Substitutions in a minibinder against the sorting nexin-27 PX domain

Target, the PX domain of rat sorting nexin-27: QAVPISVPTYKHVEQNGEKFVVYNVYMAGRQLCSKRYREFAILHQNLKREFANFTFPRLPGKWPFSLSEQQLDARRRGLEEYLEKVCSIRVIGESDIMQEFLSESDENY

Starting minibinder: MPPEDMNIEQLENRAEYLETAMWLLGALLDYGDRTGKNSEKFMRFTEQYLRDVEAEYRDVLRVLRRKKAAAGL

Modelled complex:
Amino acid sequence: QAVPISVPTYKHVEQNGEKFVVYNVYMAGRQLCSKRYREFAILHQNLKREFANFTFPRLPGKWPFSLSEQQLDARRRGLEEYLEKVCSIRVIGESDIMQEFLSESDENY
Amino acid sequence: MPPEDMNIEQLENRAEYLETAMWLLGALLDYGDRTGKNSEKFMRFTEQYLRDVEAEYRDVLRVLRRKKAAAGL
């Protein structure tokens, strides 16, 4: 079943002297927010803690170094798949943890 | 693609997609209202977006109902 949340693109950003990648999160074809990999990792940790009896999909692996564009695209696809799976479960999608993640980013990229 | 150009299966899939979007957007609005997390601009954007999704949903259902009736379903 098609879930209306997607991560169709990523963007290289420089802010406050730091360079990083953000993944653009869309709801039903319209951009809602942009998130760093770390924010997905925190989401995953918080959801696992709150919904301890649920078997969560794996989050794409964390790499300590800069990623190639191929690796970034693979991560994007994995993050998209992750969100699709967790947001399709109503109790998880409606949770404050998920809704805070979907909320406005602190920084506009 | 306009709903008129979709077959029954495509319309049913679209309706389900939009239903999920509506409850996720509704949850986001409720969260923002309850917590004050999101800016007024973000909340207005999200409210308008929910209205746009709801309007498309009603249109999809209207066409789906008509096409089902024409097909004897």

The binder's first helix lay across a largely nonpolar patch around target Pro4 and Met27, and continued alongside the target's polar Glu94, Asp96, Gln99 and Glu100. The binder's connecting loop met target Ser103 and Glu104, and its second helix covered the target strand residues Arg30 and Leu32. All structures and binding outcomes here were computed, not measured. Each variant was built on and compared with the best design so far, called the reference.

1. Y31R and D52W replaced Tyr31, which rested against target Asp96, Gln99 and Glu100, and Asp52, which formed a salt bridge with target Arg30. Introduced into the starting design, they produced a large loss in predicted binding. Arg31 paired with target Glu100 but left Asp96, and Trp52 found no lasting partner. Losing either the aromatic packing or the original salt bridge could have been responsible.

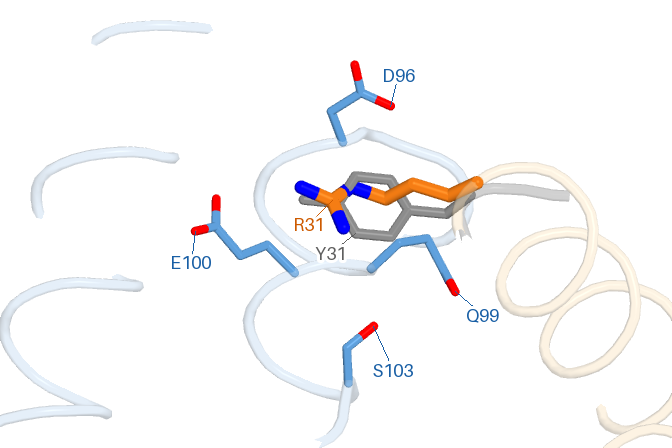
Y31R beside target Asp96, Gln99 and Glu100, with the old side chain gray, the new one orange and target residues blue. The close-ups each come from a single predicted structure, whose polar contacts are dashed; only those that persist from model to model count as bonds in the text.

2. L28N replaced a first-helix leucine that touched target Leu32, Leu102 and Ser103. Predicted binding improved, and this variant became the reference. Asn28 kept the backbone hydrogen bond to target Gln99 and added side-chain bonds to Gln99 and the target's Leu102 backbone. Its short amide probably suited the polar groups bordering this nonpolar patch.

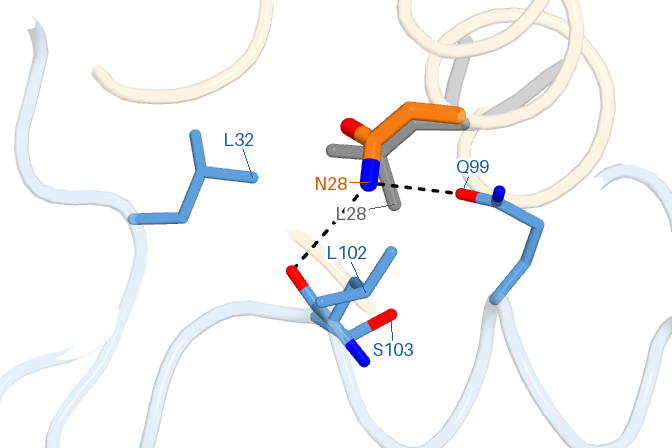
L28N among target Leu32, Gln99, Leu102 and Ser103.

3. Y31W enlarged the ring lying on target Asp96, Gln99 and Glu100. The modelled complex seemed more loosely bound, so tyrosine stayed. Trp31 kept those neighbors and reached target Ser103, while binder Leu24 lost target Ile5. These contacts did not clearly explain the decline.

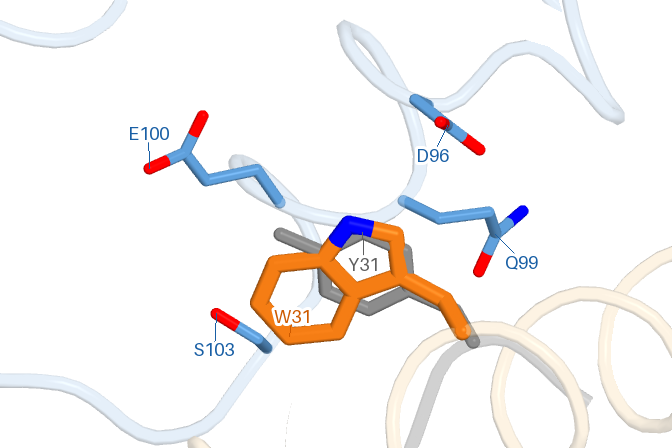
Y31W against target Asp96, Gln99, Glu100 and Ser103.

4. T20V, A27K and Y49F came together. Thr20 had touched target Pro4, Ala27 had touched target Glu94 and Gln99, and Tyr49 had lain against target Ala28 and Arg30, hydrogen-bonding to the former's backbone. The predicted association seemed to improve slightly, and all three were carried forward. Val20 and Lys27 kept the same partners, while Phe49 gave up the hydrogen bond and gained contact with target Met27. Better nonpolar packing may have helped, but no single substitution could be credited.

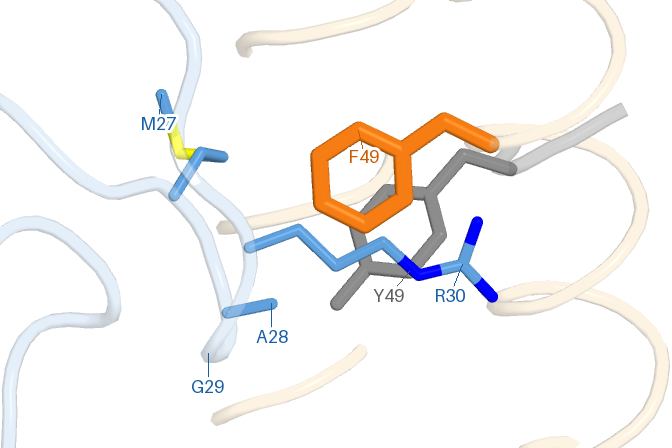
Y49F beside target Met27, Ala28 and Arg30.

5. Y17F, Y31K and F42E changed three aromatics: Tyr17 on target Ala2, Val3, Pro4 and Ala28; Tyr31 on target Asp96, Gln99 and Glu100; and Phe42 on target Leu32, Ser103 and Glu104. Together they produced a large loss in computed binding. Phe17 kept its contacts, Lys31 paired with target Glu100 but left Asp96, and Glu42 only hydrogen-bonded to target Ser105. Binder Asn28 also lost its side-chain bonds. Trading rings for charges at 31 and 42 was the likeliest cause.

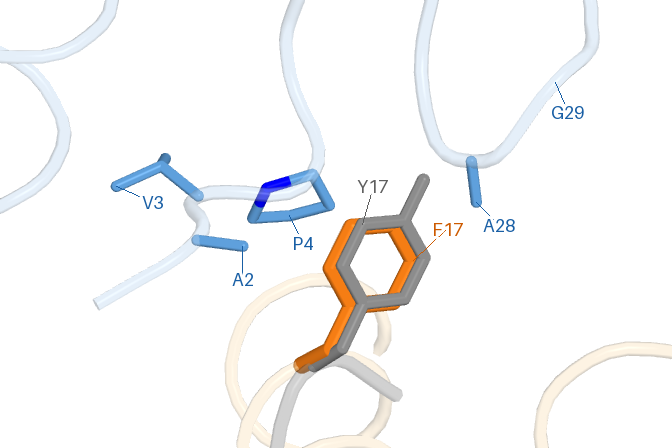
Y17F near target Ala2, Val3, Pro4 and Ala28.

6. W23Y shrank a first-helix ring that contacted target Arg90, Gly93 and Glu94. Predicted binding held, and the reference was unchanged. Tyr23 lost target Gly93 but hydrogen-bonded to Glu94, perhaps an even exchange.

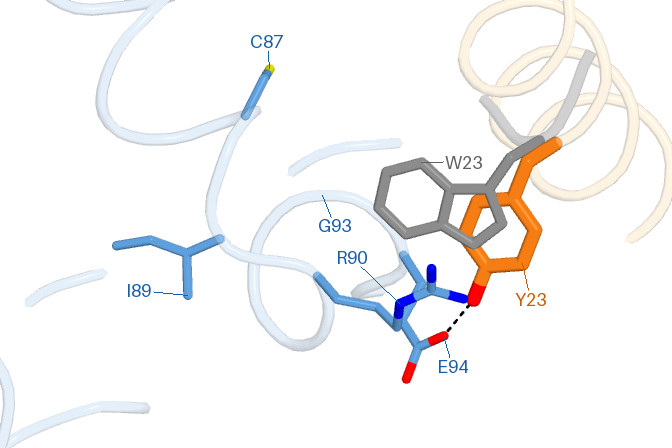
W23Y facing target Arg90, Gly93 and Glu94.

7. N28M removed the amide bonded to target Gln99 and the Leu102 backbone. The modelled complex seemed more loosely bound. Met28 touched target Leu32 and retained only the backbone bond to Gln99. The new packing apparently did not repay the lost hydrogen bonds.

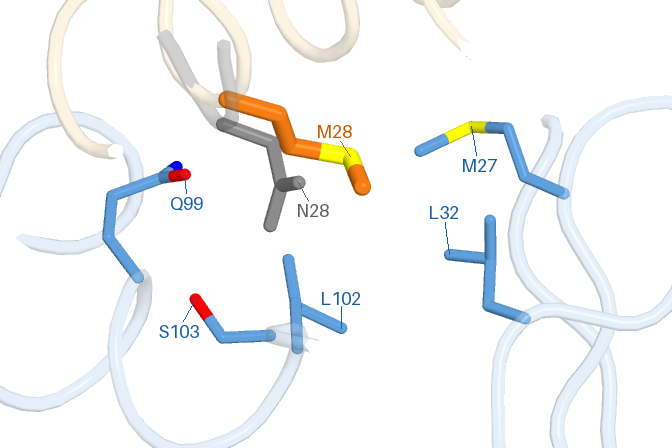
N28M among target Leu32, Gln99 and Leu102.

8. V20F, Y31H and V53F altered Val20 on target Pro4, Tyr31 on target Asp96, Gln99 and Glu100, and Val53, which only grazed target Ala28. The computed association seemed to deteriorate. His31 kept the same partners, Phe20 added target Val3 and Ser88, and Phe53 reached target Met27, Ala28 and Arg30. Binder Leu25 and Phe49 both lost target Met27, suggesting that the added bulk disturbed existing packing.

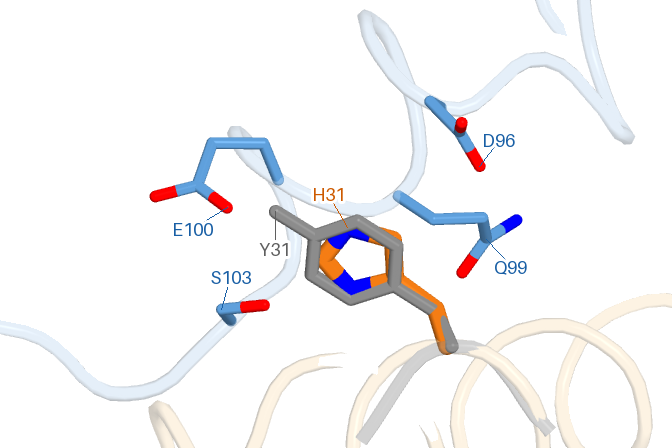
Y31H beside target Asp96, Gln99 and Glu100.

9. W23R and Y31W replaced Trp23, on target Arg90, Gly93 and Glu94, and Tyr31, on target Asp96, Gln99 and Glu100. Introduced into the reference, they produced a gain in predicted binding, and both were kept. Arg23 formed a salt bridge with target Glu94 despite lying near the like-charged Arg90. Trp31 reached target Ser103, to which binder Asn28 now also hydrogen-bonded. Since Y31W alone had hurt in an earlier background, the salt bridge was a plausible contributor, but W23R was never tested alone.

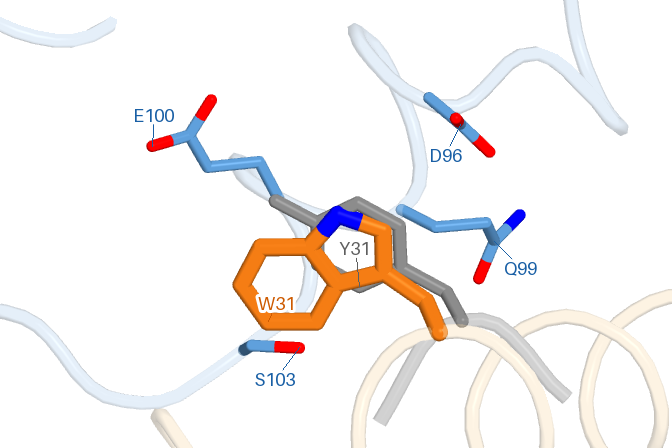
Y31W with target Asp96, Gln99, Glu100 and Ser103.

10. L18N, L24M and N28M changed Leu18, which had no stable target contact; Leu24, on target Ile5, Met27, Gly93 and Glu94; and Asn28, bonded to target Gln99, Leu102 and Ser103. Predicted binding worsened. Asn18 stayed off the target, Met24 touched only target Met27 and Cys87, and Met28 leaned on target Leu102 without the amide's bonds. Given variant 7, Met28 was the main suspect.

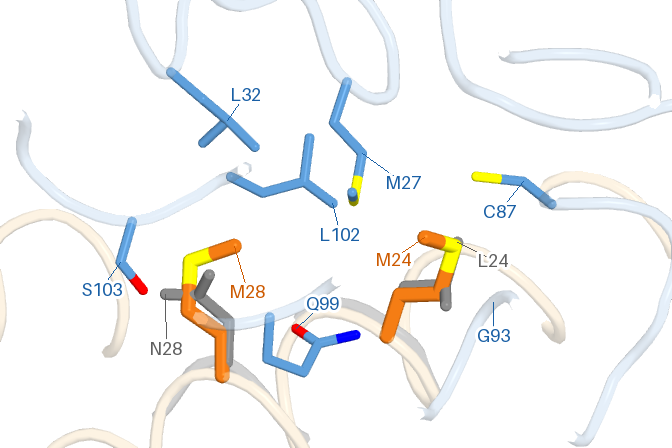
L24M and N28M near target Met27, Cys87, Gln99 and Leu102.

11. L24M and N38Q replaced Leu24, on target Ile5, Met27, Gly93 and Glu94, and the loop's Asn38, bonded to target Ser103 and the Glu104 backbone. The modelled complex seemed about as tightly bound, and neither was kept. Met24 contacted target Met27, Cys87 and Gly93, while Gln38 kept the bond to target Glu104 and merely touched Ser103. Both substitutions were conservative, which probably explained the tolerance.

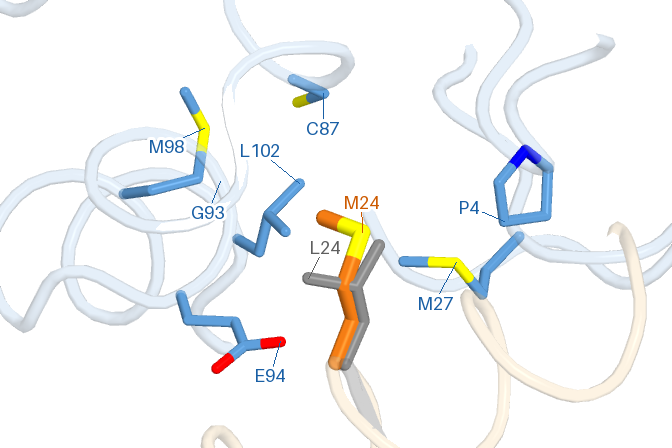
L24M among target Met27, Cys87, Gly93 and Glu94.

12. R23H, L25V and S39Y changed Arg23, paired with target Glu94; Leu25, against target Met27; and Ser39, bonded to target Glu104 through backbone and side chain. The predicted association seemed to deteriorate sharply, and the binder shifted position. His23 hydrogen-bonded to target Glu94, Val25 touched target Met27 and Leu32, and Tyr39 made no persistent contact. Losing the salt bridge and the loop's small anchor plausibly allowed the shift.

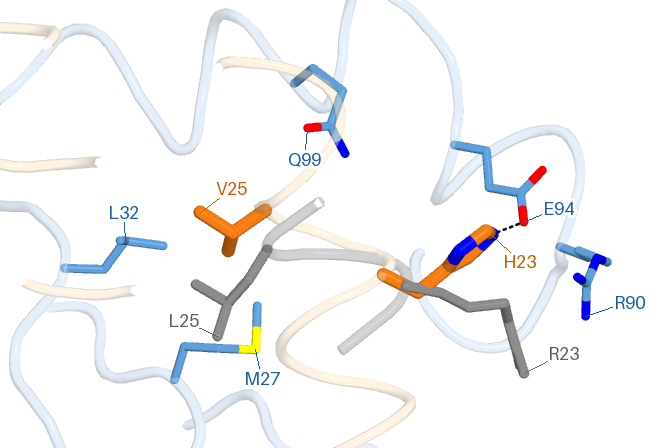
R23H and L25V with target Met27, Leu32, Arg90 and Glu94.

13. N28M, N38Q and E40R replaced Asn28, bonded to target Gln99, Leu102 and Ser103; Asn38, bonded to target Ser103 and Glu104; and Glu40, which had no regular target partner. They produced a large loss in predicted binding. Met28 lay against target Leu32 and Leu102, Gln38 bonded only to target Ser103, and Arg40 remained unengaged. Losing hydrogen bonds from helix and loop together may have compounded the damage.

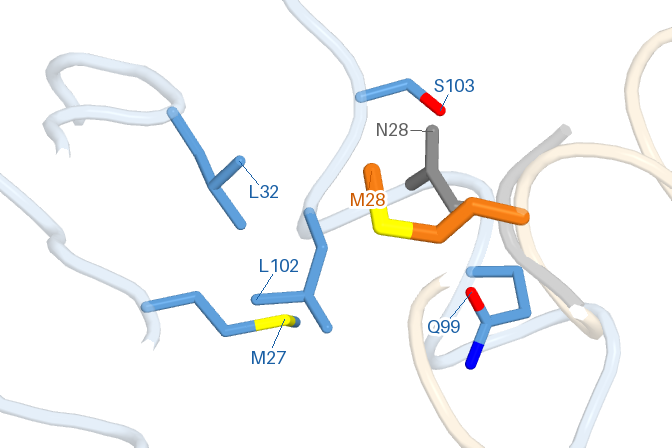
N28M beside target Leu32, Gln99, Leu102 and Ser103.

14. L24M, N28L and D59E changed Leu24, on target Ile5, Met27, Gly93 and Glu94; Asn28, bonded to target Gln99, Leu102 and Ser103; and Asp59, outside the interface. Computed binding held, and the reference stayed. Met24 touched target Met27 and Cys87, Glu59 remained free, and Leu28 fitted against target Leu32, Gln99, Leu102 and Ser103. Leucine's packing, broader than methionine's, may have offset the missing hydrogen bonds in this background.

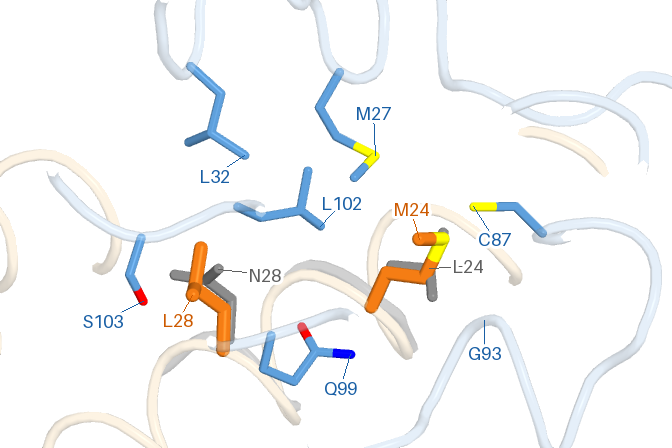
L24M and N28L among target Met27, Leu32, Cys87, Gln99 and Leu102.

15. N28M alone removed the amide bonded to target Gln99, Leu102 and Ser103. The modelled complex seemed more loosely bound. Met28 kept the backbone bond to target Gln99 but packed only against Leu102, and binder Arg23, Leu24 and Leu25 each lost contact with a target neighbor. Methionine apparently offered neither asparagine's bonds nor leucine's fit.

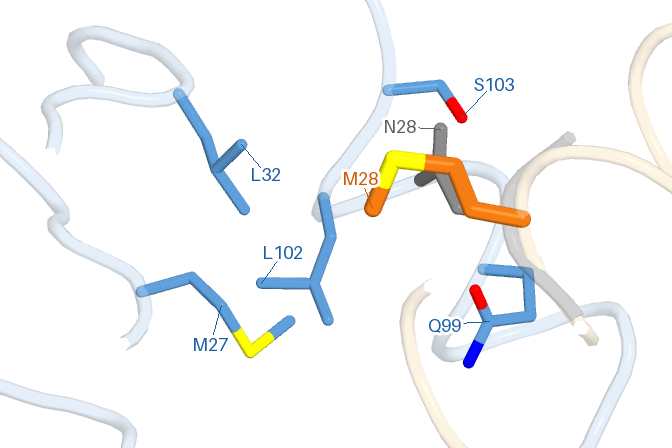
N28M near target Gln99, Leu102 and Ser103.

The best design was variant 9, which carried T20V, W23R, A27K, L28N, Y31W and Y49F. It was predicted to bind far better than the starting design, with a confidently modelled interface.

Final sequence: MPPEDMNIEQLENRAEYLEVAMRLLGKNLDWGDRTGKNSEKFMRFTEQFLRDVEAEYRDVLRVLRRKKAAAGL

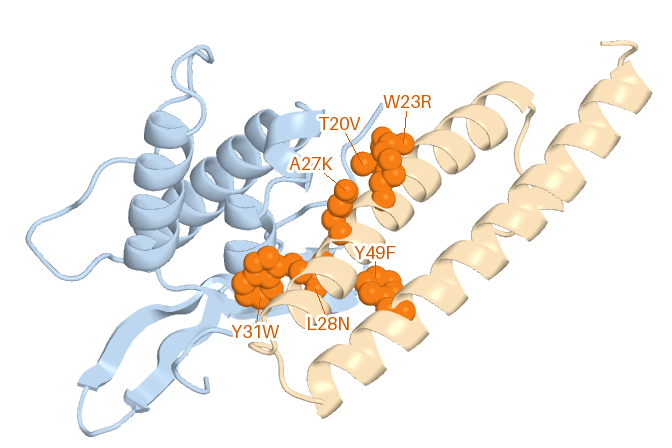
The final complex, with the target pale blue, the binder pale orange and side chains that differ from the start as orange spheres.

Overall, the predictions favored nonpolar packing bordered by well-placed polar groups. Binder Tyr17, Val20, Ala21, Leu24, Leu25 and Phe49 covered the patch around target Pro4 and Met27, while binder Phe42 and Phe45 covered target Leu32 and Arg30. Binder position 28 did best with asparagine bonding to target Gln99, Leu102 and Ser103, although leucine kept pace in one combination. Position 31 favored a large aromatic, with tryptophan succeeding only alongside an Arg23 paired with target Glu94. The best design also kept its small polar Asn38 and Ser39 on target Ser103 and Glu104, and salt bridges from its Arg34 and Asp52 to target Asp96 and Arg30.

The clearest thing to avoid in the binder was methionine at 28. On the weaker evidence of combined substitutions, the predictions also disfavored positive charges at 31, glutamate at 42, and bulky rings at 20, 39, 52 and 53.